A tryptophan sits on a helix at the heart of this site, in a face of nonpolar and aromatic side chains with lysines around its edges. The target is a plasmid replication protein RepL domain-containing protein from Pseudomonadota, possibly just one domain of it, and the binder is a helical minibinder of 93 residues. All structures and effects described here came from computation, with nothing measured at the bench.

Target sequence: MAVLKNKLKQLENGNYVDNSGNEIKATEFLNVLIPKKLKWTRGDYIVGLQESFIQLSKLGLTGEQWNVLTYLIGKTDFENYIHITQKEISEHLGIKQQNVSKALKVLVDKEVIKKLKQGTSNYYLFNPEIIYKGNSKNYDNVIDLFRE

Starting binder: SSEEIKKELKELMEKVAEIAKKADDKDLETKIKLYKEIADLLDDFIDKLLKDPKNKEYIMEVVIMVGKLLGKIKEPELRIIVLNSVLSIVFRQ

Structure prediction before any mutation:
Amino acid sequence: MAVLKNKLKQLENGNYVDNSGNEIKATEFLNVLIPKKLKWTRGDYIVGLQESFIQLSKLGLTGEQWNVLTYLIGKTDFENYIHITQKEISEHLGIKQQNVSKALKVLVDKEVIKKLKQGTSNYYLFNPEIIYKGNSKNYDNVIDLFRE
Amino acid sequence: SSEEIKKELKELMEKVAEIAKKADDKDLETKIKLYKEIADLLDDFIDKLLKDPKNKEYIMEVVIMVGKLLGKIKEPELRIIVLNSVLSIVFRQ
């Protein structure tokens, strides 16, 4: 089933073009693998993901903060929800919970994640403009939720 | 088997560390080539793990290792190569 409305085609000059005719320079497209078993995201999301991915790679995070970020990426569930406690992060990464809290605050301040509440519980939403894991019909709703 | 996968994970970690160490004194273009080799090793191992749902805990051990690697990388060009492997995990789960 095609979740992604745009597919990248590689031109003879090495650049890429999506179904909407937008040309993407090969120098801007680092080897992002499109696994055969995964649904494609929307085409402009893939382009935005590549740009956001480049910006993500430039973050001035400490080594511990990179650990926390990468763990959150791996724990991102459908519609970009992350249901994990700071204690669980601390235990799995071997990072003091105080430093986990600081890392999460940095990631919230940089708009990589958003902290949400469900009653007395906290959870996180991964910025859908960086990655989006879910049904394409829900993408705009997740964007709206992140921007609230 | 669980014991076999743990051994293979340890071997992967050692090989990734060896390649990253080789890259330390190289120019950027050579570093990119070596980090693409790291990404290929990670992707191959992730492919193997994803064949069996029981391997989910080992997938997160790979994610943790990649996070530690990212924390040691200073060049954004190298980080993006390694981050691609983490995205593969997210999209394939």

That tryptophan is the target's W66. At the start, the binder's helix 3 lay along target W66, N67, T70, Y71 and G74, while helix 4 ran from target S57 and K58 past F53 and I73 to the strand holding I131, Y132 and K133. Each variant was built on the current lead and compared with it. Edited positions always belong to the binder.

Introducing D to Y at position 43 and V to A at position 63 gave much looser predicted binding. D43, on helix 2, had only grazed target L33, whereas V63 on helix 3 had rested against target T70 and G74. The variant could not be placed reliably on the target. Alanine may have left a gap, but the bulky tyrosine could also have been responsible.

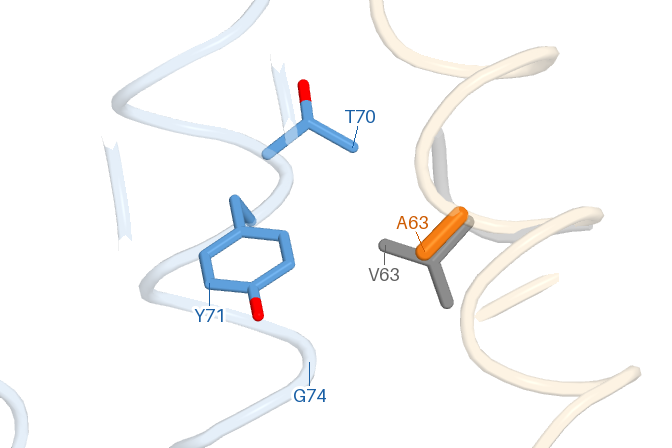
V to A at position 63, overlaid on the earlier pose near target T70, Y71 and G74, with the old side chain gray, the new one orange and target residues blue. Only one of the repeated predictions is pictured each time, with dashes for its possible hydrogen bonds; the text counts only contacts that most of the models share.

The variant with R to L at position 92 was predicted to bind far less tightly than the current lead. R92, at the end of helix 4, had leaned on target L38, and with leucine no dependable complex emerged. Leucine might seem a natural partner for another leucine, but target L38 sits in a lysine-rich stretch, where a long side chain with a polar tip may fit better.

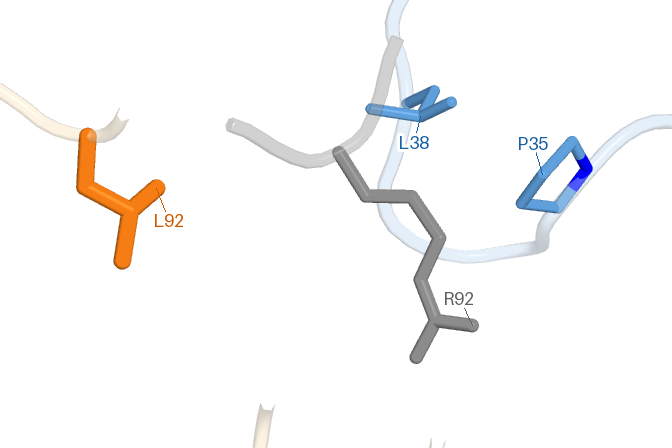
R to L at position 92, overlaid on the earlier pose beside target P35 and L38.

With K to R at position 68 and L to V at position 87, the target was engaged better in the model, and this became the current lead. R68 on helix 3 kept the backbone hydrogen bond to target N67, and V87 on helix 4 still met target F53 and I131. Binder V90 also gained contact with target G74. A shorter side chain at 87 may have let the helix settle closer, though the edits were not tested separately.

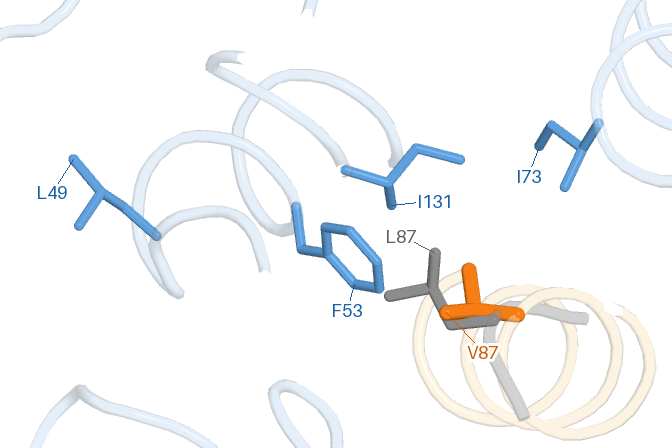
L to V at position 87, with target L49, F53, I73 and I131.

In the variant with G to Q at position 67 and L to T at position 83, the predicted interaction was greatly weakened. G67 on helix 3 had skimmed target W66, N67 and T70, while L83 on helix 4 had nestled against target L56, S57 and W66. No trustworthy arrangement was found. Glutamine may have crowded a close approach, or the small, polar threonine may have served that largely greasy patch poorly.

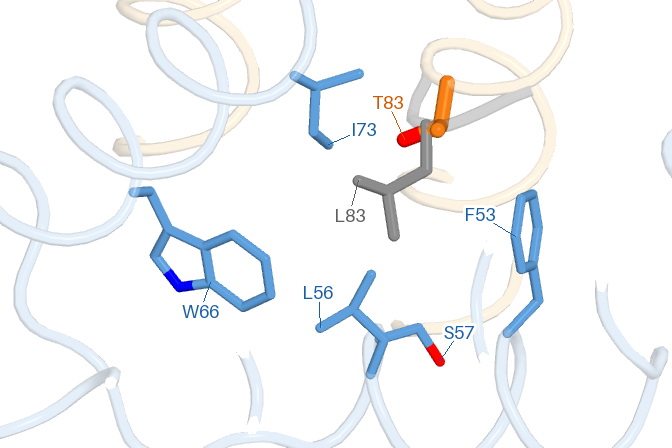
L to T at position 83, overlaid on the earlier pose among target F53, L56, S57, W66 and I73.

Changing I to T at position 64 and G to Y at position 71 loosened predicted binding sharply. Both lie on helix 3, where I64 had covered target Y71 and L93, and binder G71 had passed lightly by target G63 and W66. The docking became uncertain, which could reflect lost nonpolar surface at 64, an oversized ring at 71, or both.

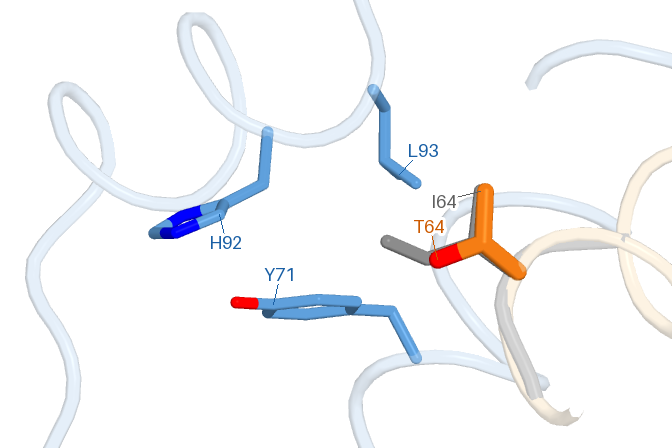
I to T at position 64, overlaid on the earlier pose near target Y71, H92 and L93.

The complex carrying R to K at both positions 79 and 92 was expected to be far less tight. R79 on helix 4 had hydrogen-bonded to the backbone of target S57 and lain against S57 and W66, while R92 had contacted target L38. No convincing binding mode remained. Lysine keeps the charge but lacks arginine's flat, hydrogen-bonding guanidinium group, so charge alone apparently fell short at one or both positions.

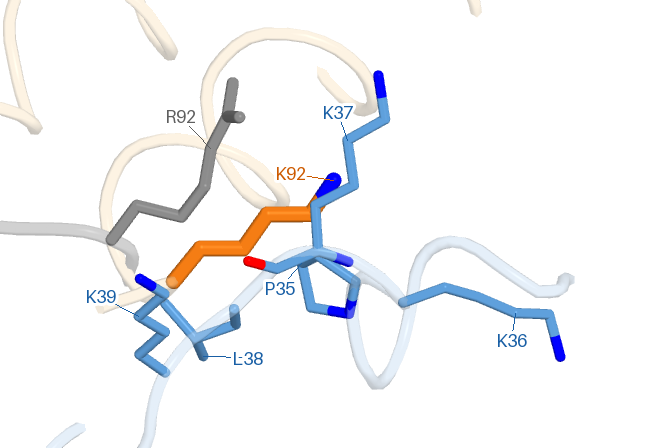
R to K at position 92, overlaid on the earlier pose beside target P35, K36, K37, L38 and K39.

With F to L at position 91, the target was engaged about as well as by the current lead, according to the prediction. Near the end of helix 4, F91 had touched target W40 and Y132, and leucine met target K133 instead. The new contact may have offset the lost aromatic ones. The lead kept F91.

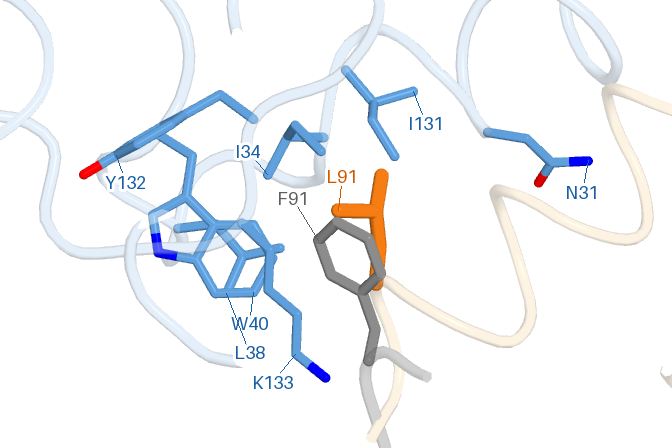
F to L at position 91, with nearby target residues including W40, Y132 and K133.

In the variant with R to H at position 68 and L to F at position 70, the modelled interaction was much weaker. R68 had made the backbone hydrogen bond to target N67, and L70, also on helix 3, had sat against target W66. The placement was no longer reliable. A rigid phenyl ring may have been too large beside the tryptophan, although the histidine cannot be cleared.

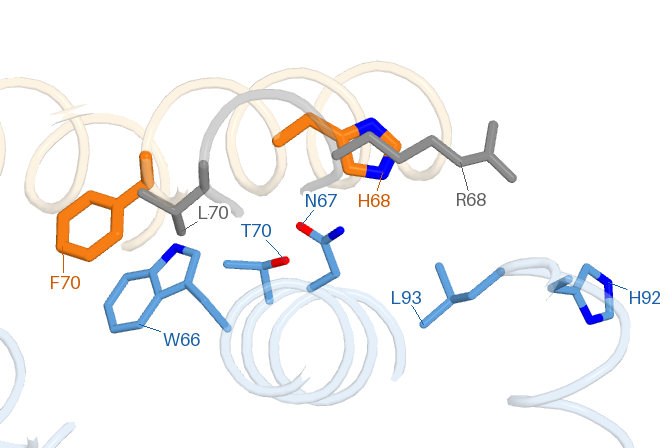
R to H at position 68 and L to F at position 70, with target W66, N67, T70, H92 and L93.

Introducing L to A at position 83 and S to R at position 88 led to far looser computed binding. L83 had filled the space by target L56, S57 and W66, and S88 on helix 4 had touched target P35. The model gave no credible complex. Alanine would remove most of the packing at 83, while arginine would bring bulk and positive charge toward target K36 and K37.

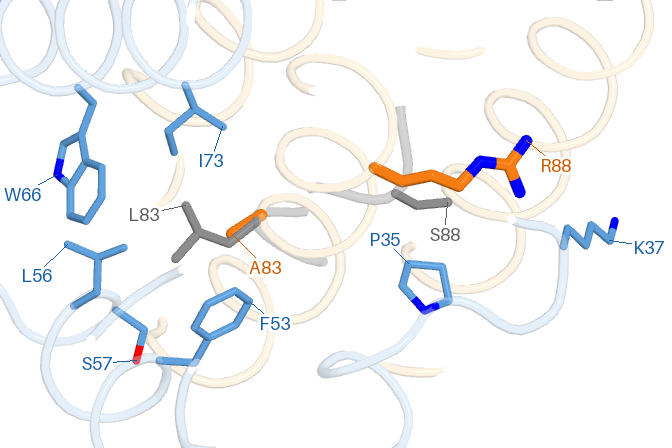
L to A at position 83 and S to R at position 88, overlaid on the earlier pose near target P35, K37, L56, S57 and W66.

The variant with L to V at position 70 and N to I at position 84 was predicted to bind more tightly, and it took over as the current lead. V70 stayed against target W66. On helix 4, N84 had contacted target V32, whereas I84 just brushed target P35, L38 and F53. The binder shifted, with L83 trading target L56 for T70, V63 leaving target T70, and R68 losing its hydrogen bond. A smaller residue by the tryptophan and a nonpolar one at 84 may have improved the overall seating, but the contacts do not clearly explain the gain.

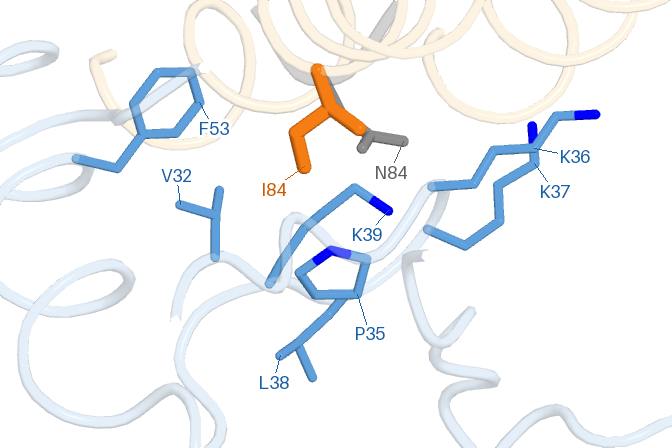
N to I at position 84, with surrounding target residues including V32, P35, L38 and F53.

With F to L at position 91 on this new lead, predicted engagement was essentially unchanged. F91 had rested on target Y132, and after a shift in pose leucine reached target Y45 and K133. This spot seemed able to accommodate either hydrophobic side chain, and F91 again stayed.

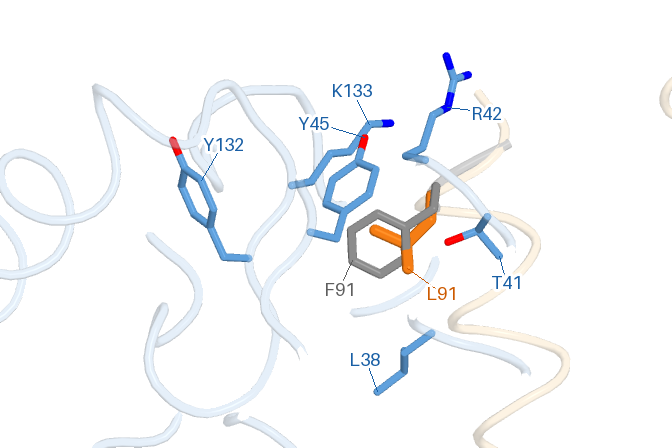
F to L at position 91, with the old binder overlaid on the new pose near target Y45, Y132 and K133.

In the variant with D to K at position 47, the computed interaction was weakened. Neither residue at this helix 2 position held a steady contact with the target, yet the binder moved and I84 picked up target I34. The contacts do not account for the loss, though reversing a charge near a lysine-rich target could be unfavorable at a distance.

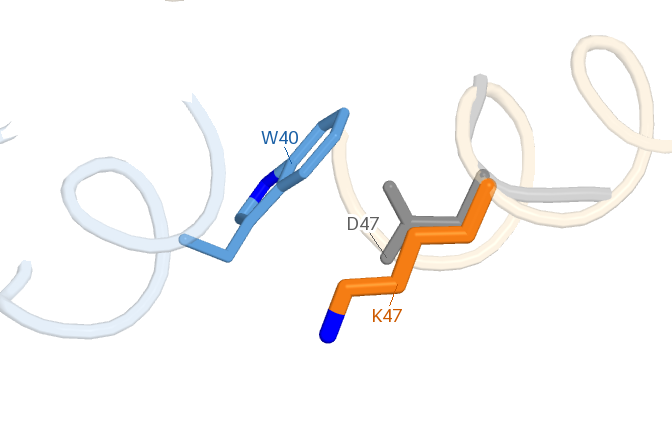
D to K at position 47, with the old binder overlaid on the new pose and target W40 drawn.

Changing V to A at position 90 tightened predicted binding, making this the current lead. V90 on helix 4 had touched target I73 and K133, with a backbone hydrogen bond to the latter, and alanine kept only I73. As the pose adjusted, V70 gained target T70, and L83 left T70 for target L56 and S57. V63 lost target G74, and I64 lost target H92. Trimming this side chain probably allowed a better fit around W66, worth more than the contacts given up.

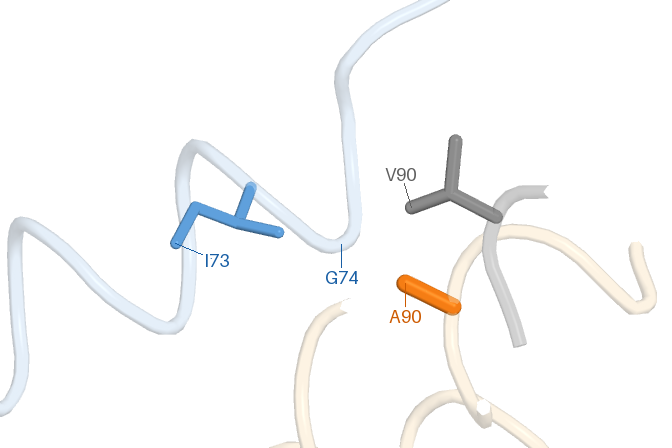
V to A at position 90, with the old binder overlaid on the new pose beside target I73 and G74.

The complex with I to V at position 80 was modelled as about as tight as the current lead, which kept I80. On helix 4, isoleucine had contacted target V32, F53 and I54, and valine held the last two while exchanging V32 for Q50. R79 gained a hydrogen bond to target S57, but L83 slipped off L56 and S57, so gains and losses may have cancelled.

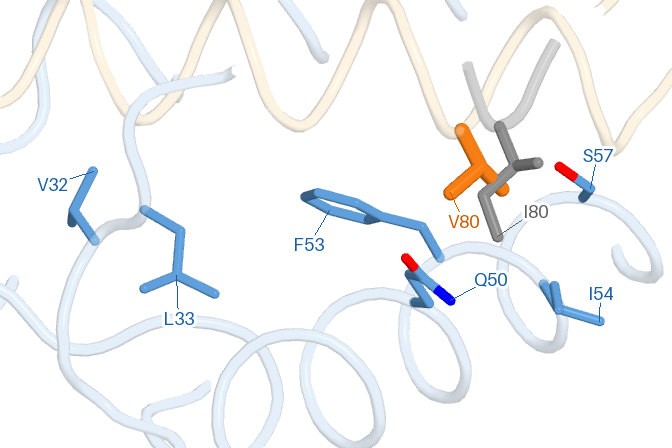
I to V at position 80, with target V32, L33, Q50, F53, I54 and S57.

With P to L at position 76 and I to L at position 84, the target was engaged far worse in the prediction. P76 had sat against target S57 and K58, and I84 against target P35. The variant found no well-defined position. Proline may help shape the start of helix 4, and leucine branches differently from isoleucine, so either edit could have mattered.

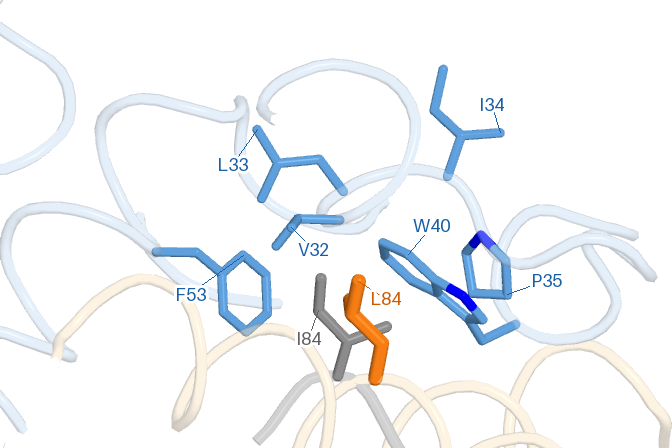
I to L at position 84, overlaid on the earlier pose near target V32, I34, P35 and F53.

In the variant with S to T at position 88 and F to L at position 91, the predicted interaction was weakened. Position 88 made no lasting contact before or after. F91 had by now spread over target Y45, I131, Y132 and K133, with a backbone hydrogen bond to Y45, while leucine kept only its packing with Y45 and K133. The binder shifted, V70 lost target T70, and L83 traded L56 and S57 for T70. New contacts from V63 to target G74 and from A90 to target K133 apparently did not compensate. The ring may have mattered more in this pose, but the threonine could share the blame.

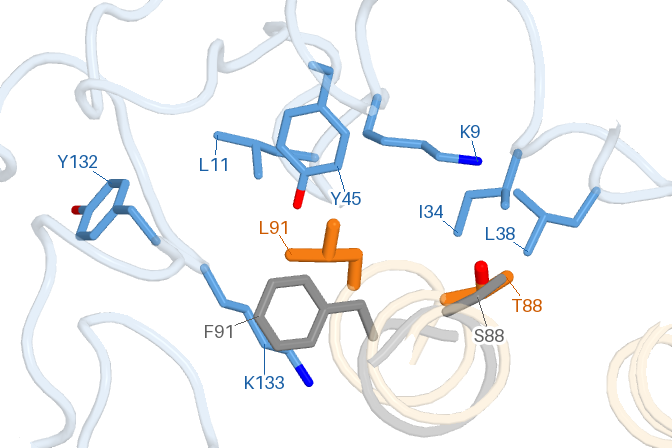
S to T at position 88 and F to L at position 91, with the old binder overlaid on the new pose near target L38, Y45, Y132 and K133.

Introducing D to E at position 43 and L to I at position 83 gave much looser predicted binding. In the current lead, D43 formed a salt bridge with target K37, and L83 lay against target L56, S57 and W66. The resulting complex was too uncertain to interpret. Both edits preserve chemical character, which points to side-chain length or branching as the likely problem.

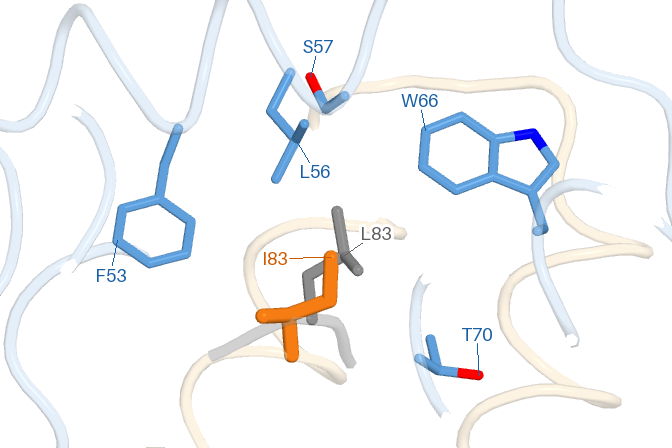
L to I at position 83, overlaid on the earlier pose among target F53, L56, S57, W66 and T70.

The best design overall carried K to R at position 68, L to V at position 70, N to I at position 84, L to V at position 87 and V to A at position 90. It was predicted to bind far better than the start, with a confidently modelled interface.

Final binder: SSEEIKKELKELMEKVAEIAKKADDKDLETKIKLYKEIADLLDDFIDKLLKDPKNKEYIMEVVIMVGRLVGKIKEPELRIIVLISVVSIAFRQ

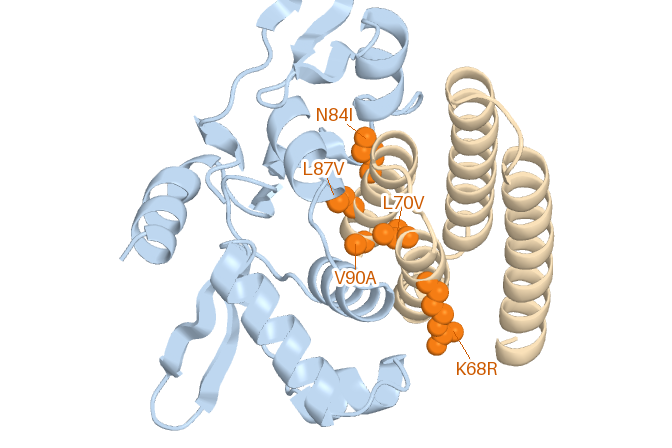
The final complex, with the target pale blue, the binder pale orange and side chains that differ from the start shown as orange spheres.

For this target, the predictions favor a closely fitted nonpolar face on helices 3 and 4. Around target W66 and S57, that means valine at binder position 70, leucine at 83 and arginine at 79, with P76 alongside. Every replacement of L83 fared badly, though always together with another edit. M60 and I64 cover target Y71, and isoleucine or valine at 80 covers target F53 and I54. Along the rest of helix 4, the models favor isoleucine at 84, compact residues at 86, 87 and 90 against target I73, and phenylalanine at 91, where leucine alone was tolerated in earlier poses. At the rim, D40 and D43 pair with target K36 and K37.

The predictions argue against leucine in place of R92 and lysine in place of D47. More tentatively, since those edits came in pairs, they also discourage bulky residues at 67, 70, 71 and 88, and smaller or more polar ones at 63, 64 and 83.